The target is a Roadblock/LC7 domain-containing protein from Nitrososphaerota.

Target sequence: MEDYKSFLEVLMVSNKNIRFSAICSLDGELLFQKRREDVKELFSLEETKKQLNQTIESWKTRAEIKDKIGNPLYSVTSYEKIKRMTISIDSEHLLFISMDNKNDEVEMLKKIDMKNISALLDIGLTTS

Starting nanobody binder, numbered sequentially along the chain: ELQLVESGGGLVQAGGSLTVSCAASGFAVSDYAMGWSRQAPGKERELVAGILSETEIIYADTVKGRFTISRDNAKNTLYLQMNSLKPEDTAMYYCARMIINRRRFIVRFYWGQGTQVTVSG

Predicted complex (target, then binder):
Amino acid sequence: MEDYKSFLEVLMVSNKNIRFSAICSLDGELLFQKRREDVKELFSLEETKKQLNQTIESWKTRAEIKDKIGNPLYSVTSYEKIKRMTISIDSEHLLFISMDNKNDEVEMLKKIDMKNISALLDIGLTTS
Amino acid sequence: ELQLVESGGGLVQAGGSLTVSCAASGFAVSDYAMGWSRQAPGKERELVAGILSETEIIYADTVKGRFTISRDNAKNTLYLQMNSLKPEDTAMYYCARMIINRRRFIVRFYWGQGTQVTVSG
């Protein structure tokens, strides 16, 4: 457990765009958290815990079909201002990351239409 | 027997500079991620600088632009050059060897005894 706390410290120092990181158990227990000190707080501790619990419940729902398509590995939810990641780090724990979203990515996504979606699919297929 | 021995601490006036050193024995500093942590009175120990690989050097925001981490592999020694020192930099400074397992999402620190840096004014 202390080794996870040390990982969060190194993660935060090495990645300046990360606003918040946390490790939770699938039981909903918040084990460790780190918040970047120079960033304006978007959510209270209570709001953060509520959002983390909602994410854990969603994760459990996704895992219900693991026998057909495998275990969930990670998820990314991108908002206009922030990007959130949830990552399975072992069978009982999740890593949460919240970071600032990049303006270039947001502007690209706001202009998505049928032609742009097709181009994105082709690029993904040709670069794999 | 692994040892990390810090030296070079002392009293320095605000705005001044100081370099602290860490002599390592029992292992090669080039083979491991290495760093500096500090602990001010009443506060938790915090990582301030690290060499994670030949190409990955990291700094805490509070010291970025003022502190420089480096190593001399021939002398098996790690350095922290501290410029533009502030009273808030007053702390015990610890050399650290870091064992990083990215696949398991864990880091383990091994530290020396520390060297005191006191910034007055």

All structures and binding effects here are computed, not measured.

The first trial changes the binder's Arg104 to Val, Ile106 to Trp and Val107 to Thr, all in CDR3. The variant is predicted to bind far worse than the starting design. Trp106 and Thr107 keep their predecessors' contacts and position 104 stays peripheral, but the binder shifts and its Phe105 loses target Leu95. Threonine's hydroxyl may suit target Phe7 and Val10 poorly, though its effect is not isolated. These replacements are dropped, as after any losing trial.

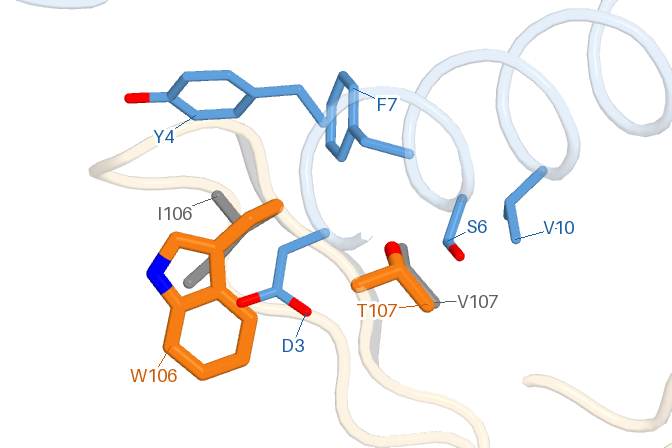
Val107 to Thr and Ile106 to Trp, with old side chains gray, new ones orange, and target Asp3, Tyr4, Ser6, Phe7 and Val10 blue. These views use one predicted model apiece and draw its polar contacts as dashes; the text follows the consensus of the predictions, so the two can differ.

Leu52 to Met in CDR2, with Arg108 to Tyr and Phe109 to Gln in CDR3, is also predicted to bind far worse. Originally, Leu52 grazes target Val10, Arg108 forms a salt bridge with target Asp3, and Phe109 rests on target Ser6. The variant cannot be placed reliably, perhaps because it gives up both the charge pair and the ring at 109.

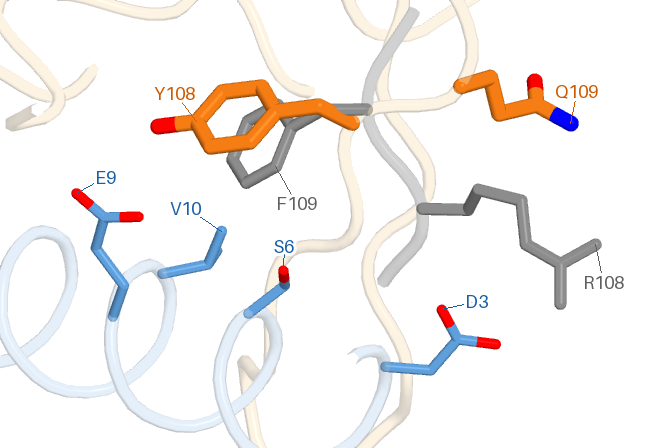
Phe109 to Gln and Arg108 to Tyr beside target Asp3, Ser6, Glu9 and Val10.

With Glu56 to Asn alone, in CDR2, the binder is predicted to bind worse. The glutamate only brushes target Ser14, and the asparagine finds no steady partner. The binder moves, gaining some nonpolar contacts but losing the hydrogen bond from its Tyr59 backbone to target Lys16 and the salt bridge from its Asp61 to target Arg36.

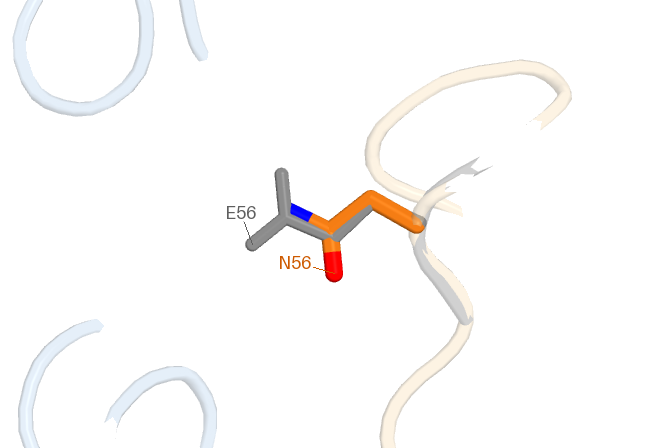
Glu56 to Asn, with no target residue near enough to draw.

The next trial changes Phe109 to His in CDR3, and the result is predicted to bind far worse. Phenylalanine lies against target Ser6, whereas histidine yields no dependable model of the complex. A ring alone is apparently not enough: this position seems to need phenylalanine's size or nonpolar face.

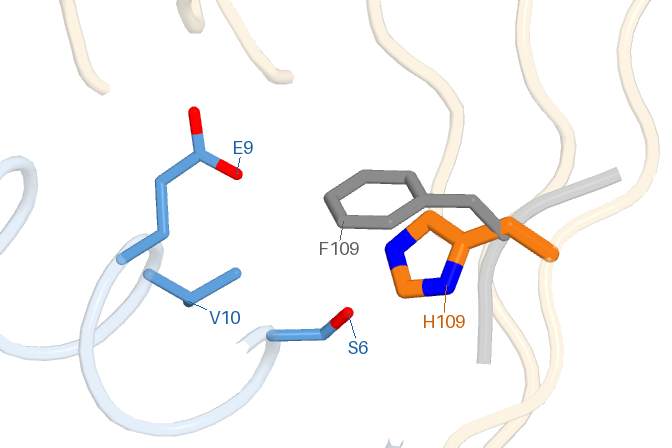
Phe109 to His near target Ser6, Glu9 and Val10.

A CDR3 carrying Arg104 to Ile, Phe105 to Asp and Arg108 to Lys gives a design predicted to bind far worse. Phe105 sits in a hydrophobic pocket formed by target Phe7, Ile87, Ile89 and Leu95. Asp105 instead lies by target Asp90 and hydrogen-bonds to target Ser91, probably because burying a charge is costly. Lys108 also fails to keep the salt bridge to target Asp3, and Ile104 has no steady contact.

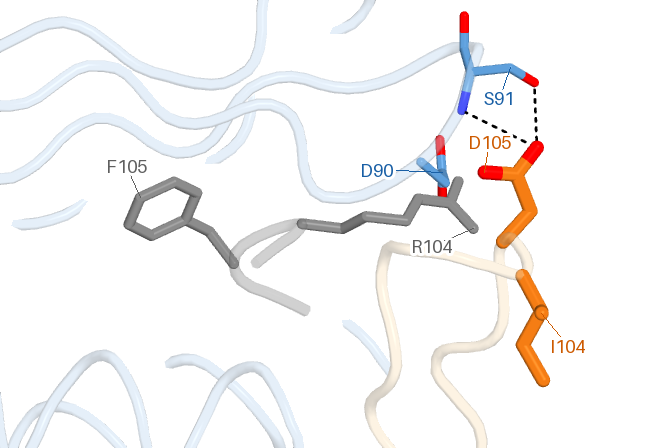
Phe105 to Asp and Arg104 to Ile with target Asp90 and Ser91.

Tyr59 to Arg in CDR2 comes with Ile106 to Glu and Val107 to Ile in CDR3. This combination is predicted to bind worse. In the shifted complex, Arg59 lacks the backbone hydrogen bond to target Lys16. Glu106 leaves target Asp3 and Tyr4, possibly repelled by the aspartate. Ile107 still touches target Asp3 and Phe7, but without valine's backbone-to-backbone hydrogen bond to Asp3.

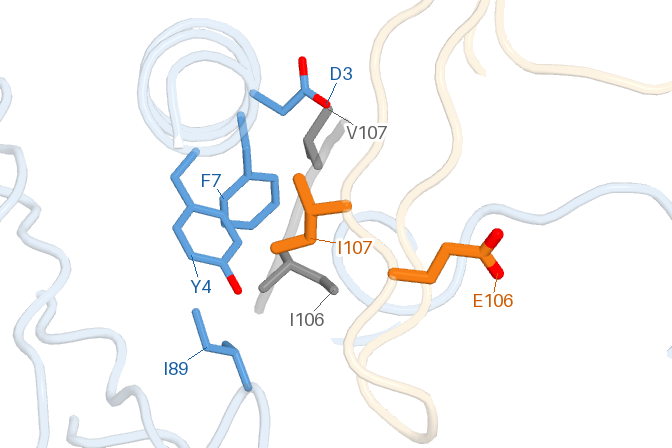
Val107 to Ile and Ile106 to Glu beside target Asp3, Tyr4, Phe7 and Ile89.

After Val107 to Asn and Phe109 to Lys, the binder is predicted to bind far worse. The original side chains together cover target Ser6, Phe7 and Val10. No trustworthy arrangement emerges for the variant, suggesting that polar and charged groups are a poor match for this largely nonpolar helix face.

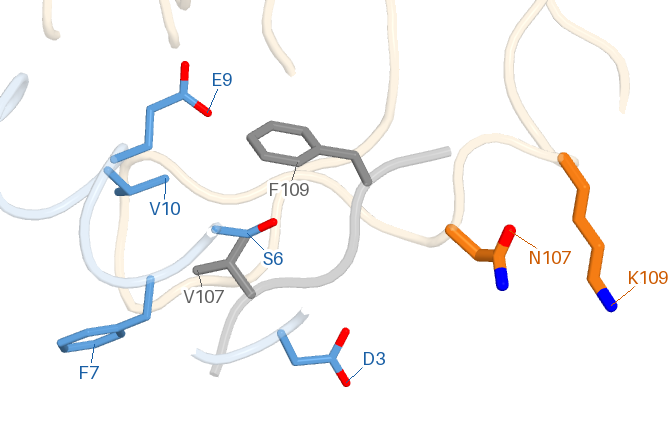
Val107 to Asn and Phe109 to Lys near target Asp3, Ser6, Phe7, Glu9 and Val10.

Another CDR3 trial combines Phe105 to Tyr, Val107 to Asn and Phe109 to Gln, but it is preceded by a trial of Phe105 to Tyr alone, which is predicted to bind worse. Of its former pocket partners on the target, the ring keeps only Ile89, and it now touches target Asp90. The added hydroxyl seems unwelcome in the pocket. As the binder shifts, it also loses the backbone bond to target Lys16 and the salt bridge to target Arg36.

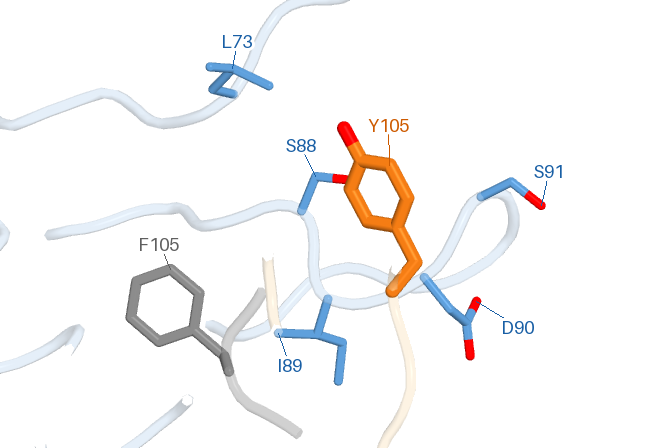
Phe105 to Tyr with target Leu73, Ser88, Ile89, Asp90 and Ser91.

Together, Phe105 to Tyr, Val107 to Asn and Phe109 to Gln give a variant predicted to bind far worse. Side chains that meet the target's pocket and neighboring helix all become more polar. The complex is too uncertain to assign new contacts, but weaker hydrophobic packing is a plausible cause.

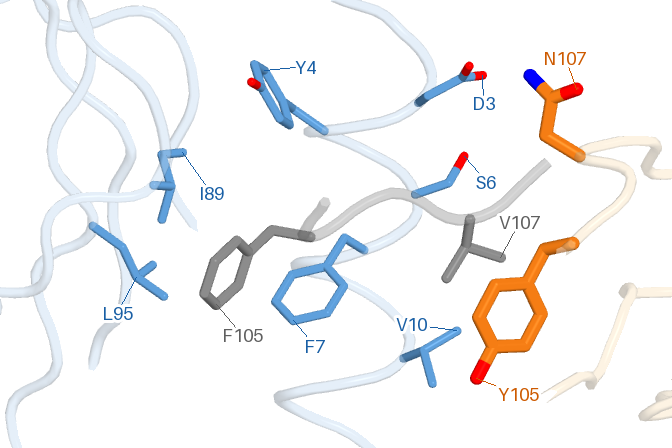
Phe105 to Tyr and Val107 to Asn near target Asp3, Phe7, Val10, Ile89 and Leu95.

Ile58 to Trp in CDR2, joined by Phe105 to Met and Arg108 to Glu in CDR3, is likewise predicted to bind far worse. No reliable placement is found. Tryptophan may crowd isoleucine's spot against target Val13 and Ser14, methionine takes the ring out of the pocket, and glutamate would face a like charge at target Asp3. The starting sequence remains the best design so far.

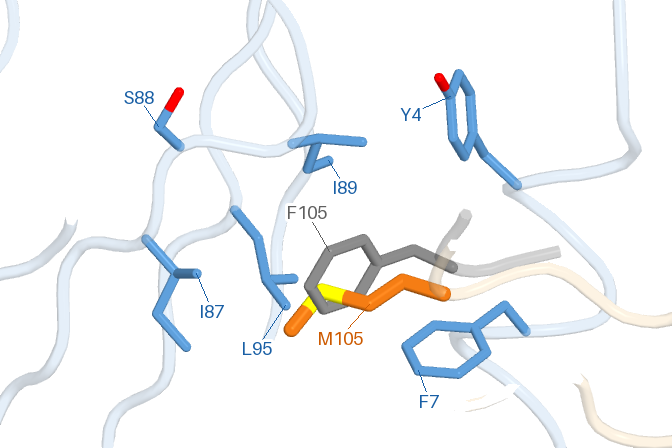
Phe105 to Met among target Tyr4, Phe7, Ile87, Ser88, Ile89 and Leu95.

With Leu52 to Arg and Tyr59 to Glu, both in CDR2, the binder is predicted to bind better. Where Leu52 only skims target Val10, Arg52 lies against Leu125 in the target's C-terminal tail, presumably using its long hydrocarbon stem. The binder shifts so that its Ala33, Ile58 and Met98 also meet that leucine. Glu59 keeps the backbone bond to target Lys16, whose charge may favor it. Neither replacement can be credited alone, and both are carried forward.

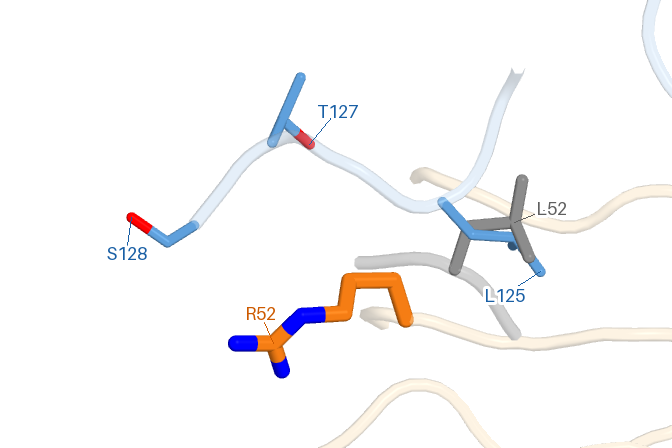
Leu52 to Arg beside target Leu125, Thr127 and Ser128.

The next trial changes Ala33 to Phe in CDR1 and Met98 to Trp in CDR3. It is predicted to bind far worse than the best design so far. Both old residues touch target Leu125, but Phe33 meets target Ile123 and Gly124, and Trp98 meets target Val10. The binder's Arg52 and Ile58 lose the leucine too, and its Glu59 loses the bond to target Lys16. The large rings probably fill the space the leucine needs.

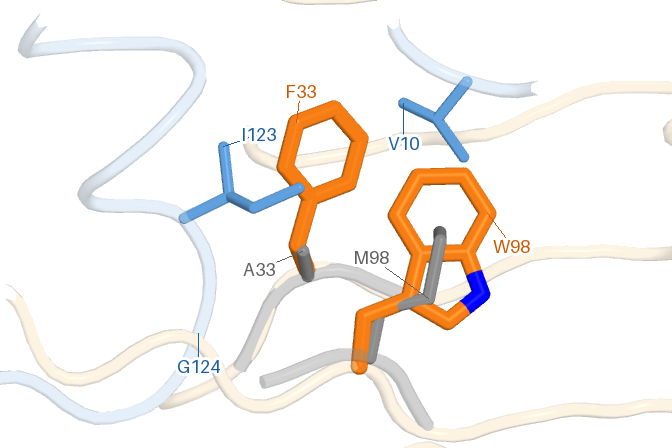
Met98 to Trp and Ala33 to Phe with target Val10, Ile123 and Gly124.

When CDR3 receives Ile100 to Phe and Arg102 to Ser, the design is predicted to bind far worse. In the best design so far, Ile100 contacts target Leu125 and Thr126, while Arg102 lies along target Ile123 and Thr126 and bonds through its backbone to target Ser118. The variant has no convincing placement. Added bulk at one position and lost reach at the other may spoil the fit to the tail.

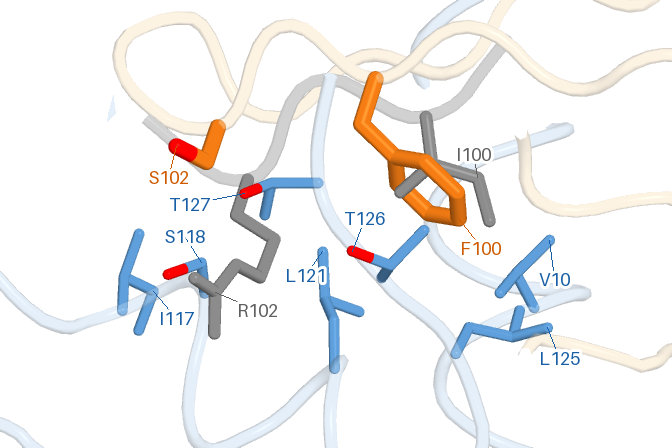
Ile100 to Phe and Arg102 to Ser near target Ser118, Leu121, Leu125 and Thr126.

Tyr32 to Trp, Thr55 to Ser and Ile106 to Lys put one replacement in each CDR, and the result is predicted to bind better. Trp32 reaches target Ser128, where tyrosine has no steady contact, and position 55 still has no lasting partner. Lys106 keeps isoleucine's contacts with target Asp3 and Tyr4; its charge may suit the aspartate, although no salt bridge appears. Their separate contributions are unknown, and all three are kept.

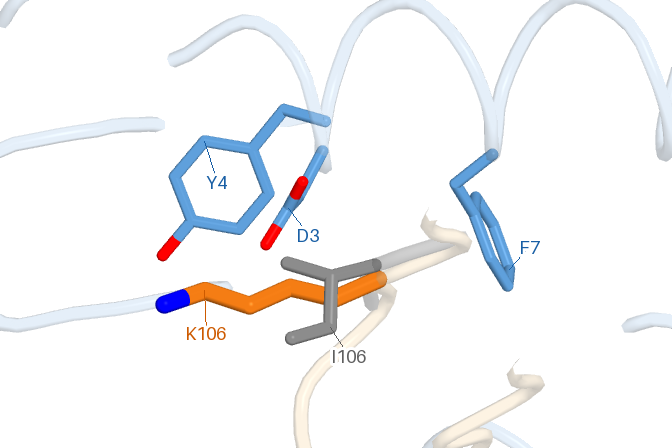
Ile106 to Lys beside target Asp3, Tyr4 and Phe7.

Glu56 to Asn is tried again on this updated binder, which is now predicted to bind better. Here Glu56 touches and hydrogen-bonds to target Thr126. Asn56 bonds to the backbone of both target Leu125 and Thr126 and rests against the leucine, while binder Phe105 loses touch with target Tyr4. The replacement is kept. Its earlier failure suggests that the shorter, neutral amide helps only once the target's tail lies within reach.

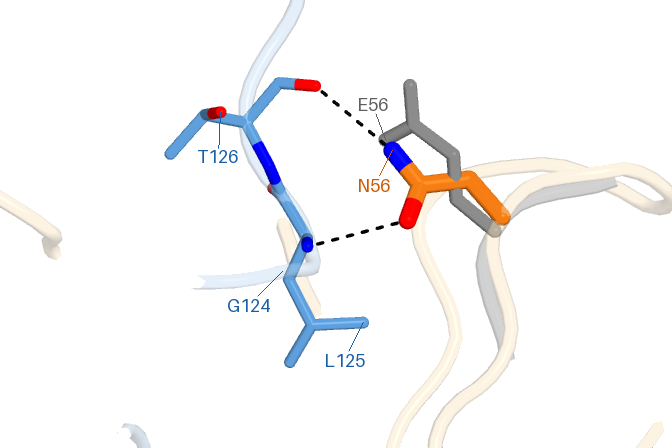
Glu56 to Asn with target Gly124, Leu125 and Thr126.

A variant with Ile51 to Thr in CDR2 and Phe105 to Tyr and Val107 to Trp in CDR3 is predicted to bind far worse. Ile51 only grazes target Leu125, but Phe105 fills a pocket that now includes target Ile117, Ser118 and Leu121, and Val107 fits against the target's first helix. The new complex cannot be modelled with confidence. A hydroxyl in the pocket and a bulky ring against the helix are likely causes, and all three replacements are dropped.

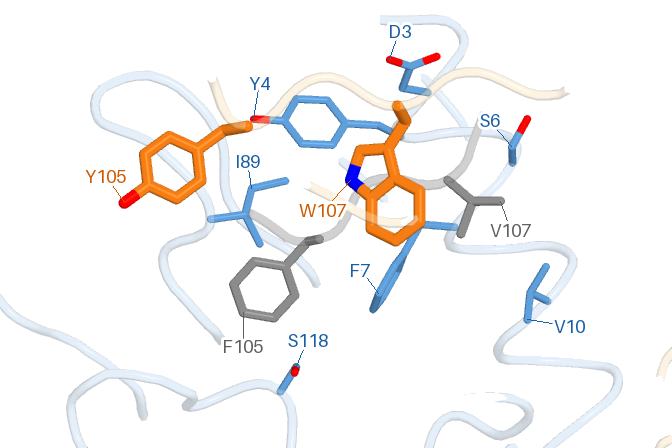
Phe105 to Tyr and Val107 to Trp near target Asp3, Phe7, Val10, Ile89 and Ser118.

The best design overall carries Tyr32 to Trp, Leu52 to Arg, Thr55 to Ser, Glu56 to Asn, Tyr59 to Glu and Ile106 to Lys. It is predicted to bind far better than the start, with a confidently modelled interface.

Final sequence: ELQLVESGGGLVQAGGSLTVSCAASGFAVSDWAMGWSRQAPGKERELVAGIRSESNIIEADTVKGRFTISRDNAKNTLYLQMNSLKPEDTAMYYCARMIINRRRFKVRFYWGQGTQVTVSG

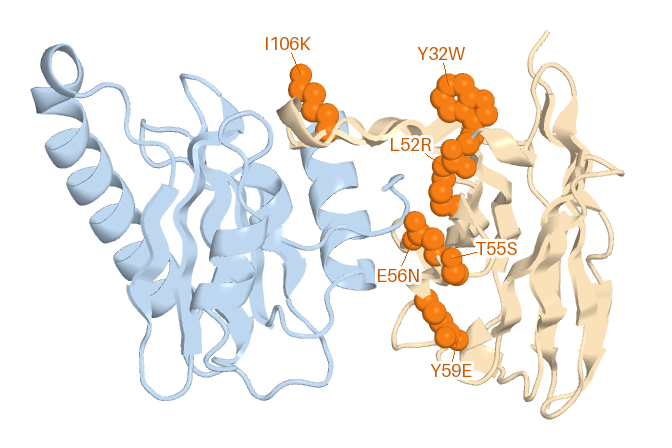
The whole final complex, with the target pale blue, the binder pale orange and side chains that differ from the start as orange spheres.

For this target, the predictions favor a nonpolar CDR3 anchor: binder Phe105 in the pocket around target Phe7, Ile87, Ile89 and Leu95, with a compact Val107 and an aromatic Phe109 on the first helix. Target Asp3 takes a backbone bond from binder Val107 and a salt bridge from binder Arg108, and lysine fits nearby at binder position 106. The framework contributes through Glu44 pairing with target Lys5, Leu47 resting on target Glu9, Val10 and Val13, and Asp61 pairing with target Lys16 and Arg36, though no trial varies these positions.

The predictions also favor enclosing target Leu125 with the binder's small Ala33, long Arg52 and nonpolar Ile58, Met98 and Ile100, while binder Asn56 bonds to the tail's backbone and Arg102 lies alongside. They disfavor added polarity at binder positions 105 and 109, and shifts that break the backbone bond from position 59 to target Lys16. On the weaker evidence of combined replacements, they also argue against polar or larger residues at binder position 107, acidic side chains facing target Asp3, and large rings at binder positions 33, 98 and 100.